# Antibody Fv designs against a Nitrososphaerota pyridoxamine 5'-phosphate oxidase N-terminal domain-containing protein

Target sequence: MVQIKEDIIRLIIKQEHVVLVGSVSADGIPNISPRYVLGILENEKLLFADAFENKTFHNINAWPKVTAAVFDRDTQGGYQLKGDAEGQSDPKLISQAETRLKEFGIYEKPKKVWTLVVKEIFSLEPSAKSRYPFSPYYR

Starting Fv, numbered sequentially along each chain: VH: QVQLVQSGAEVKKPGASVKVSCKASGYTSGLRFANWVRQAPGQGLEWMGDIDVEDGDTQYDKKFQGRVTMTRDTSISTAYMELSRLRSDDTAVYYCARIFVTRNRPFKMEVWGQGTTVTVSS VL: DIQMTQSPSFLSASVGDRVTITCRASQGFSLYLAWYQQKPEKAPKRLIYAIFKLDSGVPSRFSGSGSGTEFTLTISSLQPEDFATYYCQQYFSFPKTFGQGTKLEIK

Structure prediction before any mutation:
Amino acid sequence: MVQIKEDIIRLIIKQEHVVLVGSVSADGIPNISPRYVLGILENEKLLFADAFENKTFHNINAWPKVTAAVFDRDTQGGYQLKGDAEGQSDPKLISQAETRLKEFGIYEKPKKVWTLVVKEIFSLEPSAKSRYPFSPYYR
Amino acid sequence: QVQLVQSGAEVKKPGASVKVSCKASGYTSGLRFANWVRQAPGQGLEWMGDIDVEDGDTQYDKKFQGRVTMTRDTSISTAYMELSRLRSDDTAVYYCARIFVTRNRPFKMEVWGQGTTVTVSS
Amino acid sequence: DIQMTQSPSFLSASVGDRVTITCRASQGFSLYLAWYQQKPEKAPKRLIYAIFKLDSGVPSRFSGSGSGTEFTLTISSLQPEDFATYYCQQYFSFPKTFGQGTKLEIK
């Protein structure tokens, strides 16, 4: 199991709970869109939601592989969390997600509530060997 | 610049009901959730439930389900908590706490009322 | 439901001491953890929300840390006005729950 450590959680909070969610269509076309992290379950899962049947919604239904990225401009570093998105049908969890959206000023009911089950975590910090000022390096 | 004023102390007999009010004054734009928390003498804090004052949606702790009702009157910026079928172990200070909603900072500001003492005795 | 258990229940300390209060959760969560201070016969005051964020007007000697099942409140240099009862609260899932409290007393 992959644990979401405190330094990642601190960065998500610093970025006002926003992550960039990457998904891929059935045809292999990538998409990136921002999402609020509505919760972190057992330090293994990110809770997020779709307000509409958008590209992210359709991509995940076709191919559940997802990435969530968070980046800190001040340190020029960040993290990429990769795994599988799972649809949620538990009424209690859906109600929690709706409440959290309201706290961000989003009053639309979500079309889908997802959890990203994190399988891998990569650091996006620049390498000491890099010749470019901004060159992500995976661990 | 926001103040919450709760209704005065109450003494009740077992089996009665009590309705506590929580009126917001000052800059009230963005106040949305009202939480109710009680504290029995010498005990810790106990969350009872909350209400979204805009749409009336409520969440109650199941310990109080069936005895508690939370309502609001937006025309006077007031939230209410009513507890029925009172027992002696309902003797407590009842607090309201209100939460501002902003687009990019959940739970940013929280304001508490002064508390309302409810005493339940024969 | 998520249960929060604080330790210690009582803490005796001197002005200038560094103190740490711990809250343990029965289930792992993150993001939605707060710390409250309560003085006798007063309403609670939130010090910290989102595990790490100080409320407005809260001195920088207060800090929060933790994730999952273990969270801490630290006071780096205790002041006379800090003697109070402290509560953690999870507001991740309903019902929201408080720890049982930690009474911090002057030595």
């Amino acid at each position: 199991m992959v644990q979401i450590k405190e330094d990642i959680i601190r960065l998500i909070i610093k970025q006002e709970h926003v992550v960039l969610v990457g998904s891929v269509s059935a045809d292999g076309i990538p998409n990136i869109s921002p999402r609020y992290v509505l919760g972190i379950l057992e330090n293994e899962k990110l809770l997020f939601a779709d307000a509409f049947e958008n590209k992210t919604f359709h991509n995940i239904n076709a191919w559940p592989k997802v990435t969530a990225a968070v980046f800190d401009r001040d340190t020029q570093g960040g993290y990429q969390l990769k795994g599988d998105a799972e649809g949620q049908s538990d009424p209690k969890l859906i109600s929690q997600a709706e409440t959290r959206l309201k706290e961000f000023g989003i009053y639309e009911k979500p079309k889908k509530v997802w959890t990203l089950v994190v399988k891998e975590i990569f650091s996006l910090e620049p390498s000491a060997k890099s010749r470019y000022p901004f060159s992500p390096y995976y661990r | 610049q926001v103040q919450l004023v709760q209704s005065g102390a109450e003494v009740k007999k077992p089996g009665a009901s009590v309705k506590v009010s929580c009126k917001a004054s000052g800059y009230t734009s963005g106040l949305r959730f009202a939480n109710w928390v009680r504290q029995a003498p010498g005990q810790g804090l106990e969350w009872m439930g909350d209400i979204d004052v805009e749409d009336g949606d409520t969440q109650y702790d199941k310990k109080f389900q069936g005895r508690v009702t939370m309502t609001r009157d937006t025309s006077i910026s007031t939230a209410y908590m009513e507890l029925s079928r009172l027992r002696s172990d309902d003797t407590a200070v009842y607090y309201c706490a209100r939460i501002f909603v902003t687009r990019n900072r959940p739970f940013k500001m929280e304001v508490w009322g002064q508390g309302t003492t409810v005493t339940v005795s024969s | 439901d998520i249960q929060m258990t604080q330790s210690p229940s009582f803490l005796s300390a001197s002005v200038g001491d560094r103190v740490t209060i711990t809250c343990r959760a029965s289930q792992g969560f993150s993001l939605y953890l707060a710390w409250y201070q309560q003085k006798p016969e007063k309403a609670p005051k939130r010090l910290i929300y989102a595990i790490f964020k100080l409320d407005s007007g809260v001195p920088s000697r207060f800090s929060g840390s933790g994730s999952g099942t273990e969270f801490t409140l630290t006071i780096s240099s205790l002041q006379p006005e800090d003697f109070a009862t402290y509560y953690c609260q999870q507001y991740f899932s309903f019902p929201k729950t408080f720890g049982q409290g930690t009474k911090l007393e002057i030595k």

All structures and binding outcomes here were computed predictions, with no experiments behind them.

## The CDR-H2, CDR-L1 and CDR-L2 contacts

The effect of heavy-chain D52I with light-chain G28Y was to reduce predicted target engagement relative to the starting Fv, which remained the incumbent. Heavy-chain D52, with its CDR-H2 neighbours D55 and D57, had formed salt bridges to target K102. Isoleucine lay against that lysine but could not balance its charge, and heavy-chain R32 lost contact with target Y107. In CDR-L1, tyrosine rested against target E42 in place of glycine's backbone hydrogen bond. Either substitution could have caused the decline.

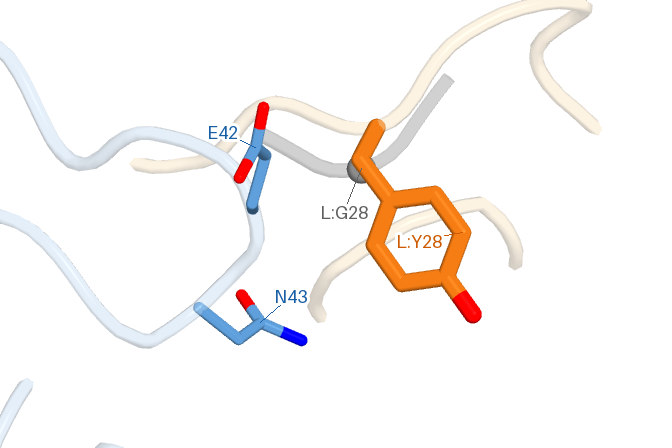
Light-chain G28Y beside target E42 and N43, with the old side chain gray, the new one orange and the target residues blue. Throughout, dashed lines are the polar contacts of just the one model drawn; the description keeps to bonds found in a majority of the models.

Swapped into the incumbent, light-chain G28Y and F52P severely impaired predicted binding. F52 in CDR-L2 had covered target E6, I9, R10 and I13 along a helix. The variant could not be placed reliably on the target, so its contacts were unknown. Proline may have distorted the loop, but it was not tested alone, and the pair was dropped.

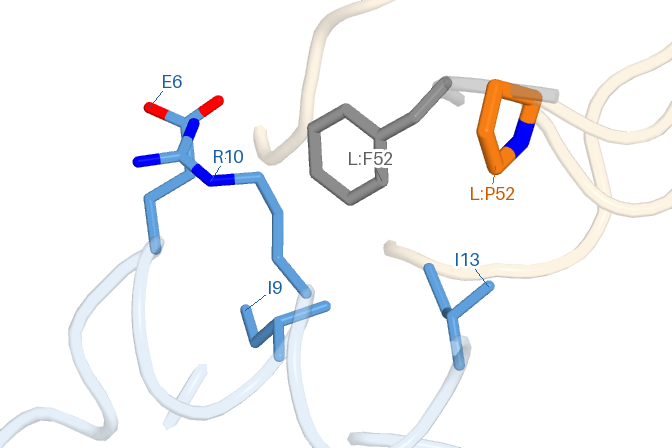
Light-chain F52P with target E6, I9, R10 and I13.

Under light-chain G28T, predicted affinity held steady, and the incumbent stayed. Threonine leaned against target E42 without glycine's backbone hydrogen bond, and the backbone bond from light-chain S30 to target I40 also disappeared. Heavy-chain R103 gained a salt bridge to target E108, which may have offset these losses.

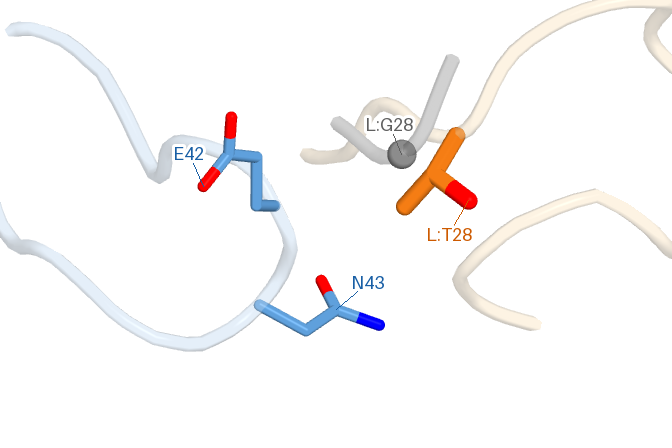
Light-chain G28T beside target E42 and N43.

## CDR-L3 and CDR-H3 near target R100 and E103

The light-chain K96Y variant showed increased predicted affinity and became the incumbent. This CDR-L3 lysine had made no lasting contact with the target, whereas tyrosine hydrogen-bonded to target R100. The gain plausibly came from that bond, from removing a positive charge near the arginine, or from both. It came despite the loss of a salt bridge between light-chain D1 and target K92.

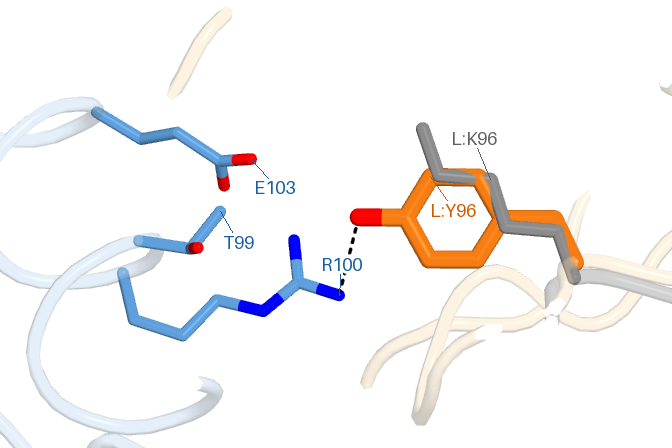
Light-chain K96Y with target T99, R100 and E103.

With heavy-chain V101L, modelled target engagement was comparable to the incumbent's. Valine and leucine both sat against target E103 from CDR-H3, so the longer side chain found no new partner, while heavy-chain R103 lost its contacts with target G105. Valine was retained.

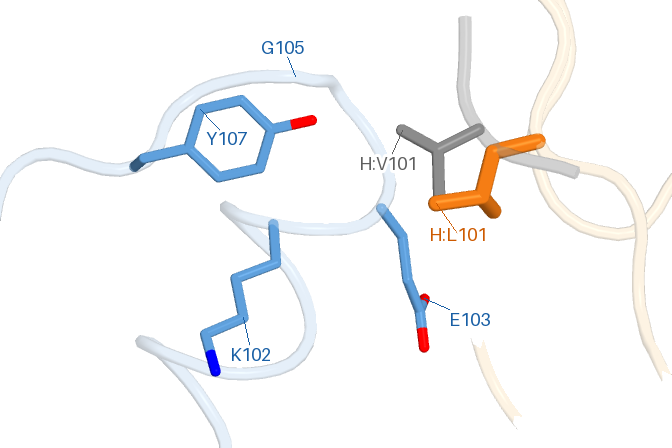
Heavy-chain V101L with target K102, E103, G105 and Y107.

## The light chain along the target's N-terminal helix and L38–L41 strand

Introduced into the incumbent, light-chain F52D sharply weakened predicted binding and was rejected. Aspartate formed a salt bridge to target R10 but gave up phenylalanine's broad contact with target E6, I9, R10 and I13. A negative charge was probably costly so near target E6 and the two isoleucines, where it could be both repelled and partly shielded from water.

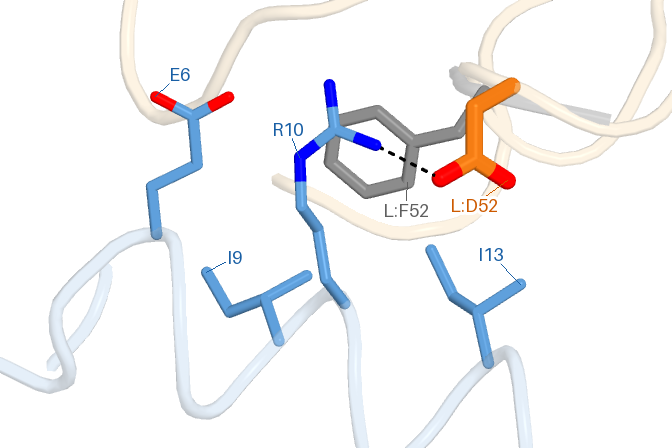
Light-chain F52D with target E6, I9, R10 and I13.

Under light-chain F52I, computed affinity was essentially unchanged. Isoleucine kept contact with target R10 and I13, though not E6 or I9, and light-chain I51 replaced light-chain A50 against target I13. The aromatic ring thus appeared dispensable, although the incumbent kept it.

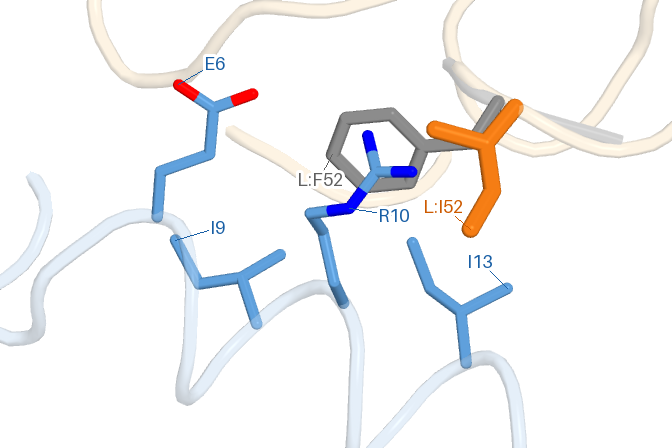
Light-chain F52I with target E6, I9, R10 and I13.

The light-chain F92Y variant had lower predicted affinity than the incumbent and was set aside. This CDR-L3 phenylalanine had nestled against target I40, L41 and Q96, while its backbone hydrogen-bonded to target Q96 and R100. Tyrosine kept only the bond to R100, and light-chain G28 lost its backbone pairing with target E42. The added hydroxyl probably fitted poorly in a snug, partly nonpolar site.

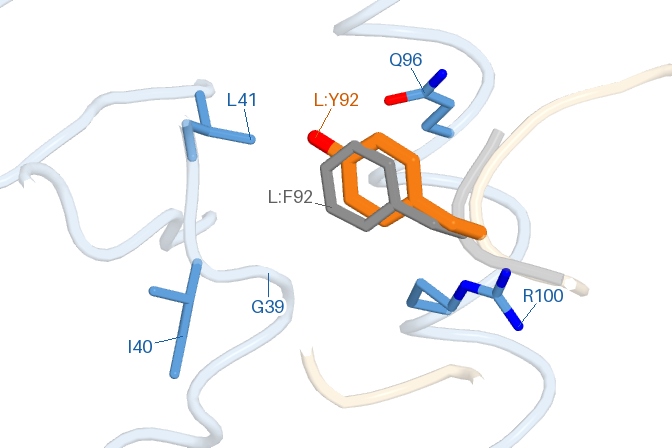
Light-chain F92Y with target G39, I40, L41, Q96 and R100.

The effect of light-chain F29R on predicted engagement was negligible. Phenylalanine in CDR-L1 had only grazed target I40 and N43, whereas arginine lay along target L41 and formed a salt bridge to target E42. Losses elsewhere, including the hydrogen bond from light-chain Y32 to the backbone of target L38, may have cancelled the benefit. The substitution was not kept.

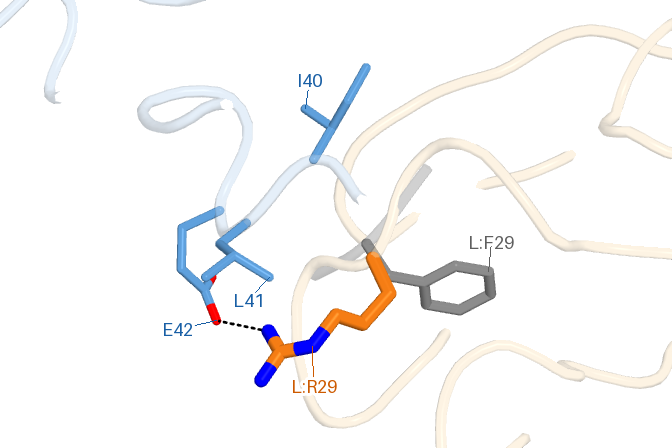
Light-chain F29R beside target I40, L41 and E42.

## The loops around the target's K92–F104 helix

Swapped into the incumbent, heavy-chain N104G and light-chain F94R boosted predicted binding, and both were carried forward. In CDR-H3, asparagine had hydrogen-bonded to target Y36 and the backbone of target F104, and glycine only brushed those residues. In CDR-L3, arginine preserved the backbone bond to target K92 and hydrogen-bonded to target T99, where phenylalanine had simply rested. A polar partner for the threonine or a more flexible CDR-H3 could have helped, but neither substitution was tested separately.

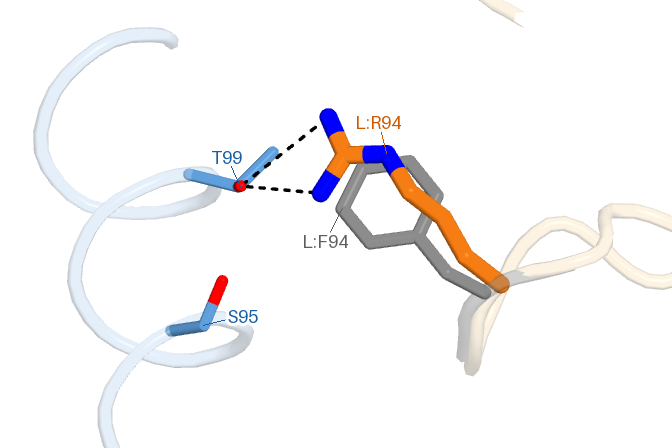
Light-chain F94R beside target S95 and T99.

Under heavy-chain D57N and light-chain Y96F, predicted affinity went down, and neither was kept. The neutral asparagine lost aspartate's salt bridge to target K102. Light-chain Y96 had only slight contact with target T99 and R100 in this incumbent, and phenylalanine merely skimmed R100. The lost charge pair was the more visible explanation, but a role for the missing hydroxyl could not be excluded.

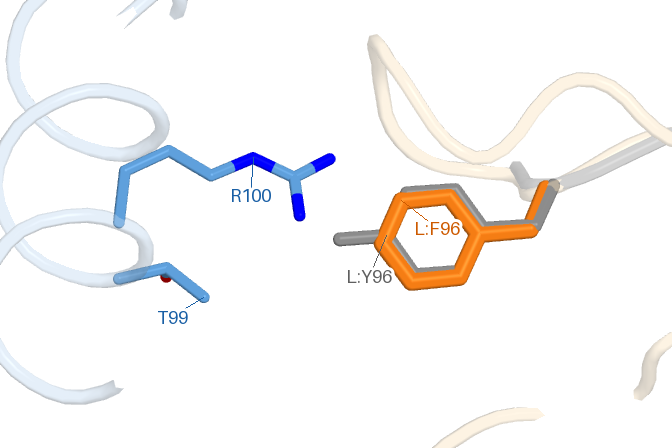
Light-chain Y96F beside target T99 and R100.

The heavy-chain K108R variant matched the incumbent in computed affinity. This CDR-H3 lysine had formed a salt bridge to target E103 while lying near the positively charged target R100. Arginine made no persistent contact, so an attraction and a repulsion may have been removed together. Lysine stayed.

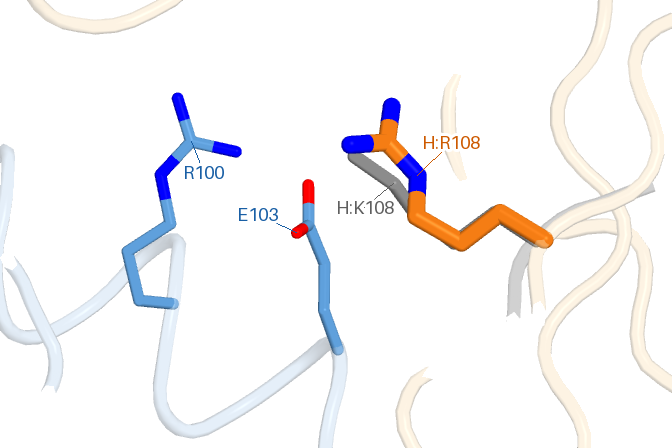
Heavy-chain K108R beside target R100 and E103.

With heavy-chain F107P, predicted target engagement improved, and this design became the incumbent. Phenylalanine had touched target E103 in the starting Fv but no longer did so consistently. Proline settled against E103, as did heavy-chain I99. Hydrogen bonds also formed from heavy-chain R103 to the backbone of target G105, and from the backbone of heavy-chain G104 to target Y36, although light-chain K53 lost its salt bridge to target E16. Proline restricts the backbone and may have held CDR-H3 in a shape suited to this surface.

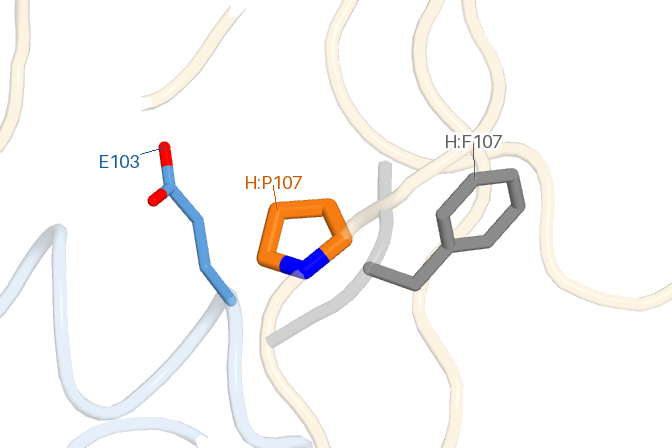
Heavy-chain F107P beside target E103.

## CDR-L2 at target R10 and I13

Placed in the incumbent, light-chain F52H did not appreciably alter predicted binding and was not adopted. Like isoleucine, histidine retained contact with target R10 and I13 while losing E6 and I9. A smaller, more polar ring that is mostly uncharged appeared acceptable here.

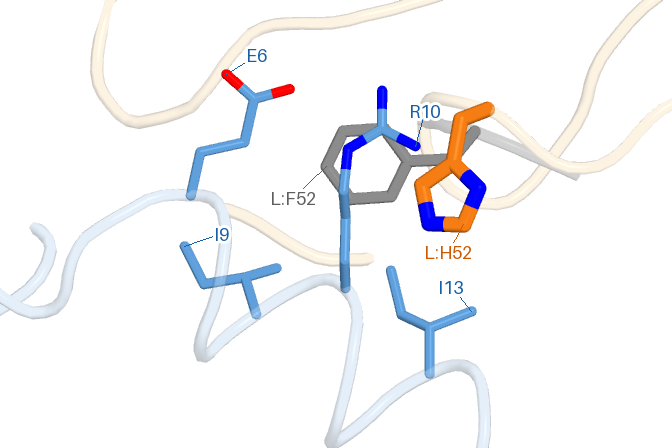
Light-chain F52H with target E6, I9, R10 and I13.

Under light-chain F52N, predicted affinity held steady, so phenylalanine remained. Asparagine touched only target I13, which light-chain I51 also reached, and light-chain Y96 regained its hydrogen bond to target R100. Asparagine is close to aspartate in size, suggesting that charge, more than lost bulk, explained the F52D result, although the two were tested in different incumbents.

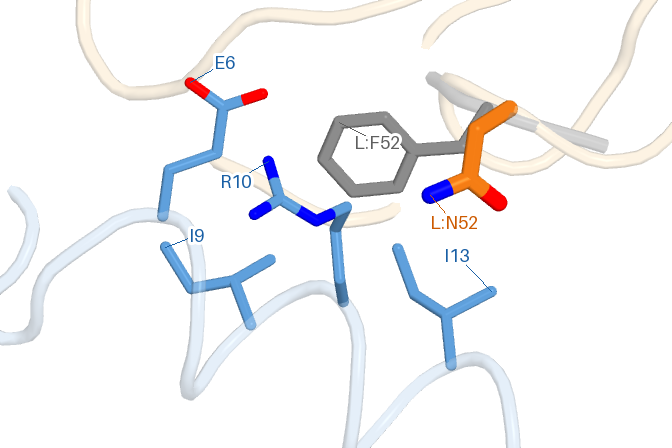
Light-chain F52N with target E6, I9, R10 and I13.

## The interface as a whole

The best design combined heavy-chain N104G and F107P with light-chain F94R and K96Y. Its predicted binding was far better than that of the starting Fv, and its interface was modelled with confidence.

Its sequence was: VH: QVQLVQSGAEVKKPGASVKVSCKASGYTSGLRFANWVRQAPGQGLEWMGDIDVEDGDTQYDKKFQGRVTMTRDTSISTAYMELSRLRSDDTAVYYCARIFVTRGRPPKMEVWGQGTTVTVSS VL: DIQMTQSPSFLSASVGDRVTITCRASQGFSLYLAWYQQKPEKAPKRLIYAIFKLDSGVPSRFSGSGSGTEFTLTISSLQPEDFATYYCQQYFSRPYTFGQGTKLEIK

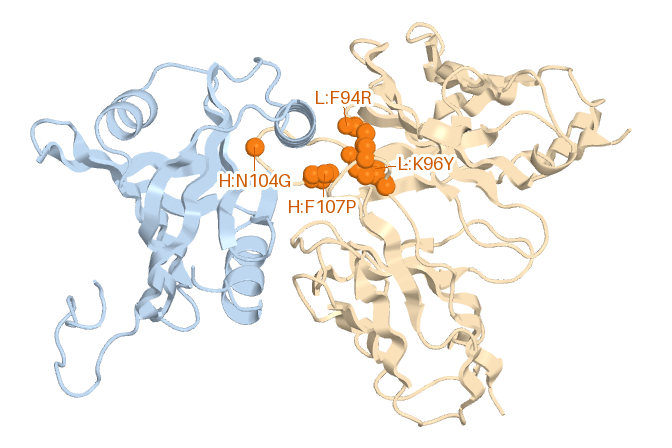
The whole final complex, with the target pale blue, the binder pale orange and the side chains that differ from the start as orange spheres.

On the heavy chain, the predictions favored keeping the acidic D52, D55 and D57 around target K102. Both designs that neutralized one of them fared worse, though each also carried a second substitution. In CDR-H3, they favored proline at 107 and accepted valine or leucine at 101, both positions lying against target E103. Heavy-chain G104 and light-chain R94 were supported only as a pair.

On the light chain, the predictions favored tyrosine over lysine at 96, near target R100, and phenylalanine at 92, against target L41 and Q96. Light-chain S30, L31 and Y32 lined the target's L38–I40 stretch but were never varied, while threonine at 28 and arginine at 29 brought no net gain. Position 52 accepted phenylalanine, isoleucine, histidine or asparagine against target I13. The light-chain choices to avoid, by these predictions, were aspartate at 52, tyrosine at 92, and proline at 52 combined with tyrosine at 28.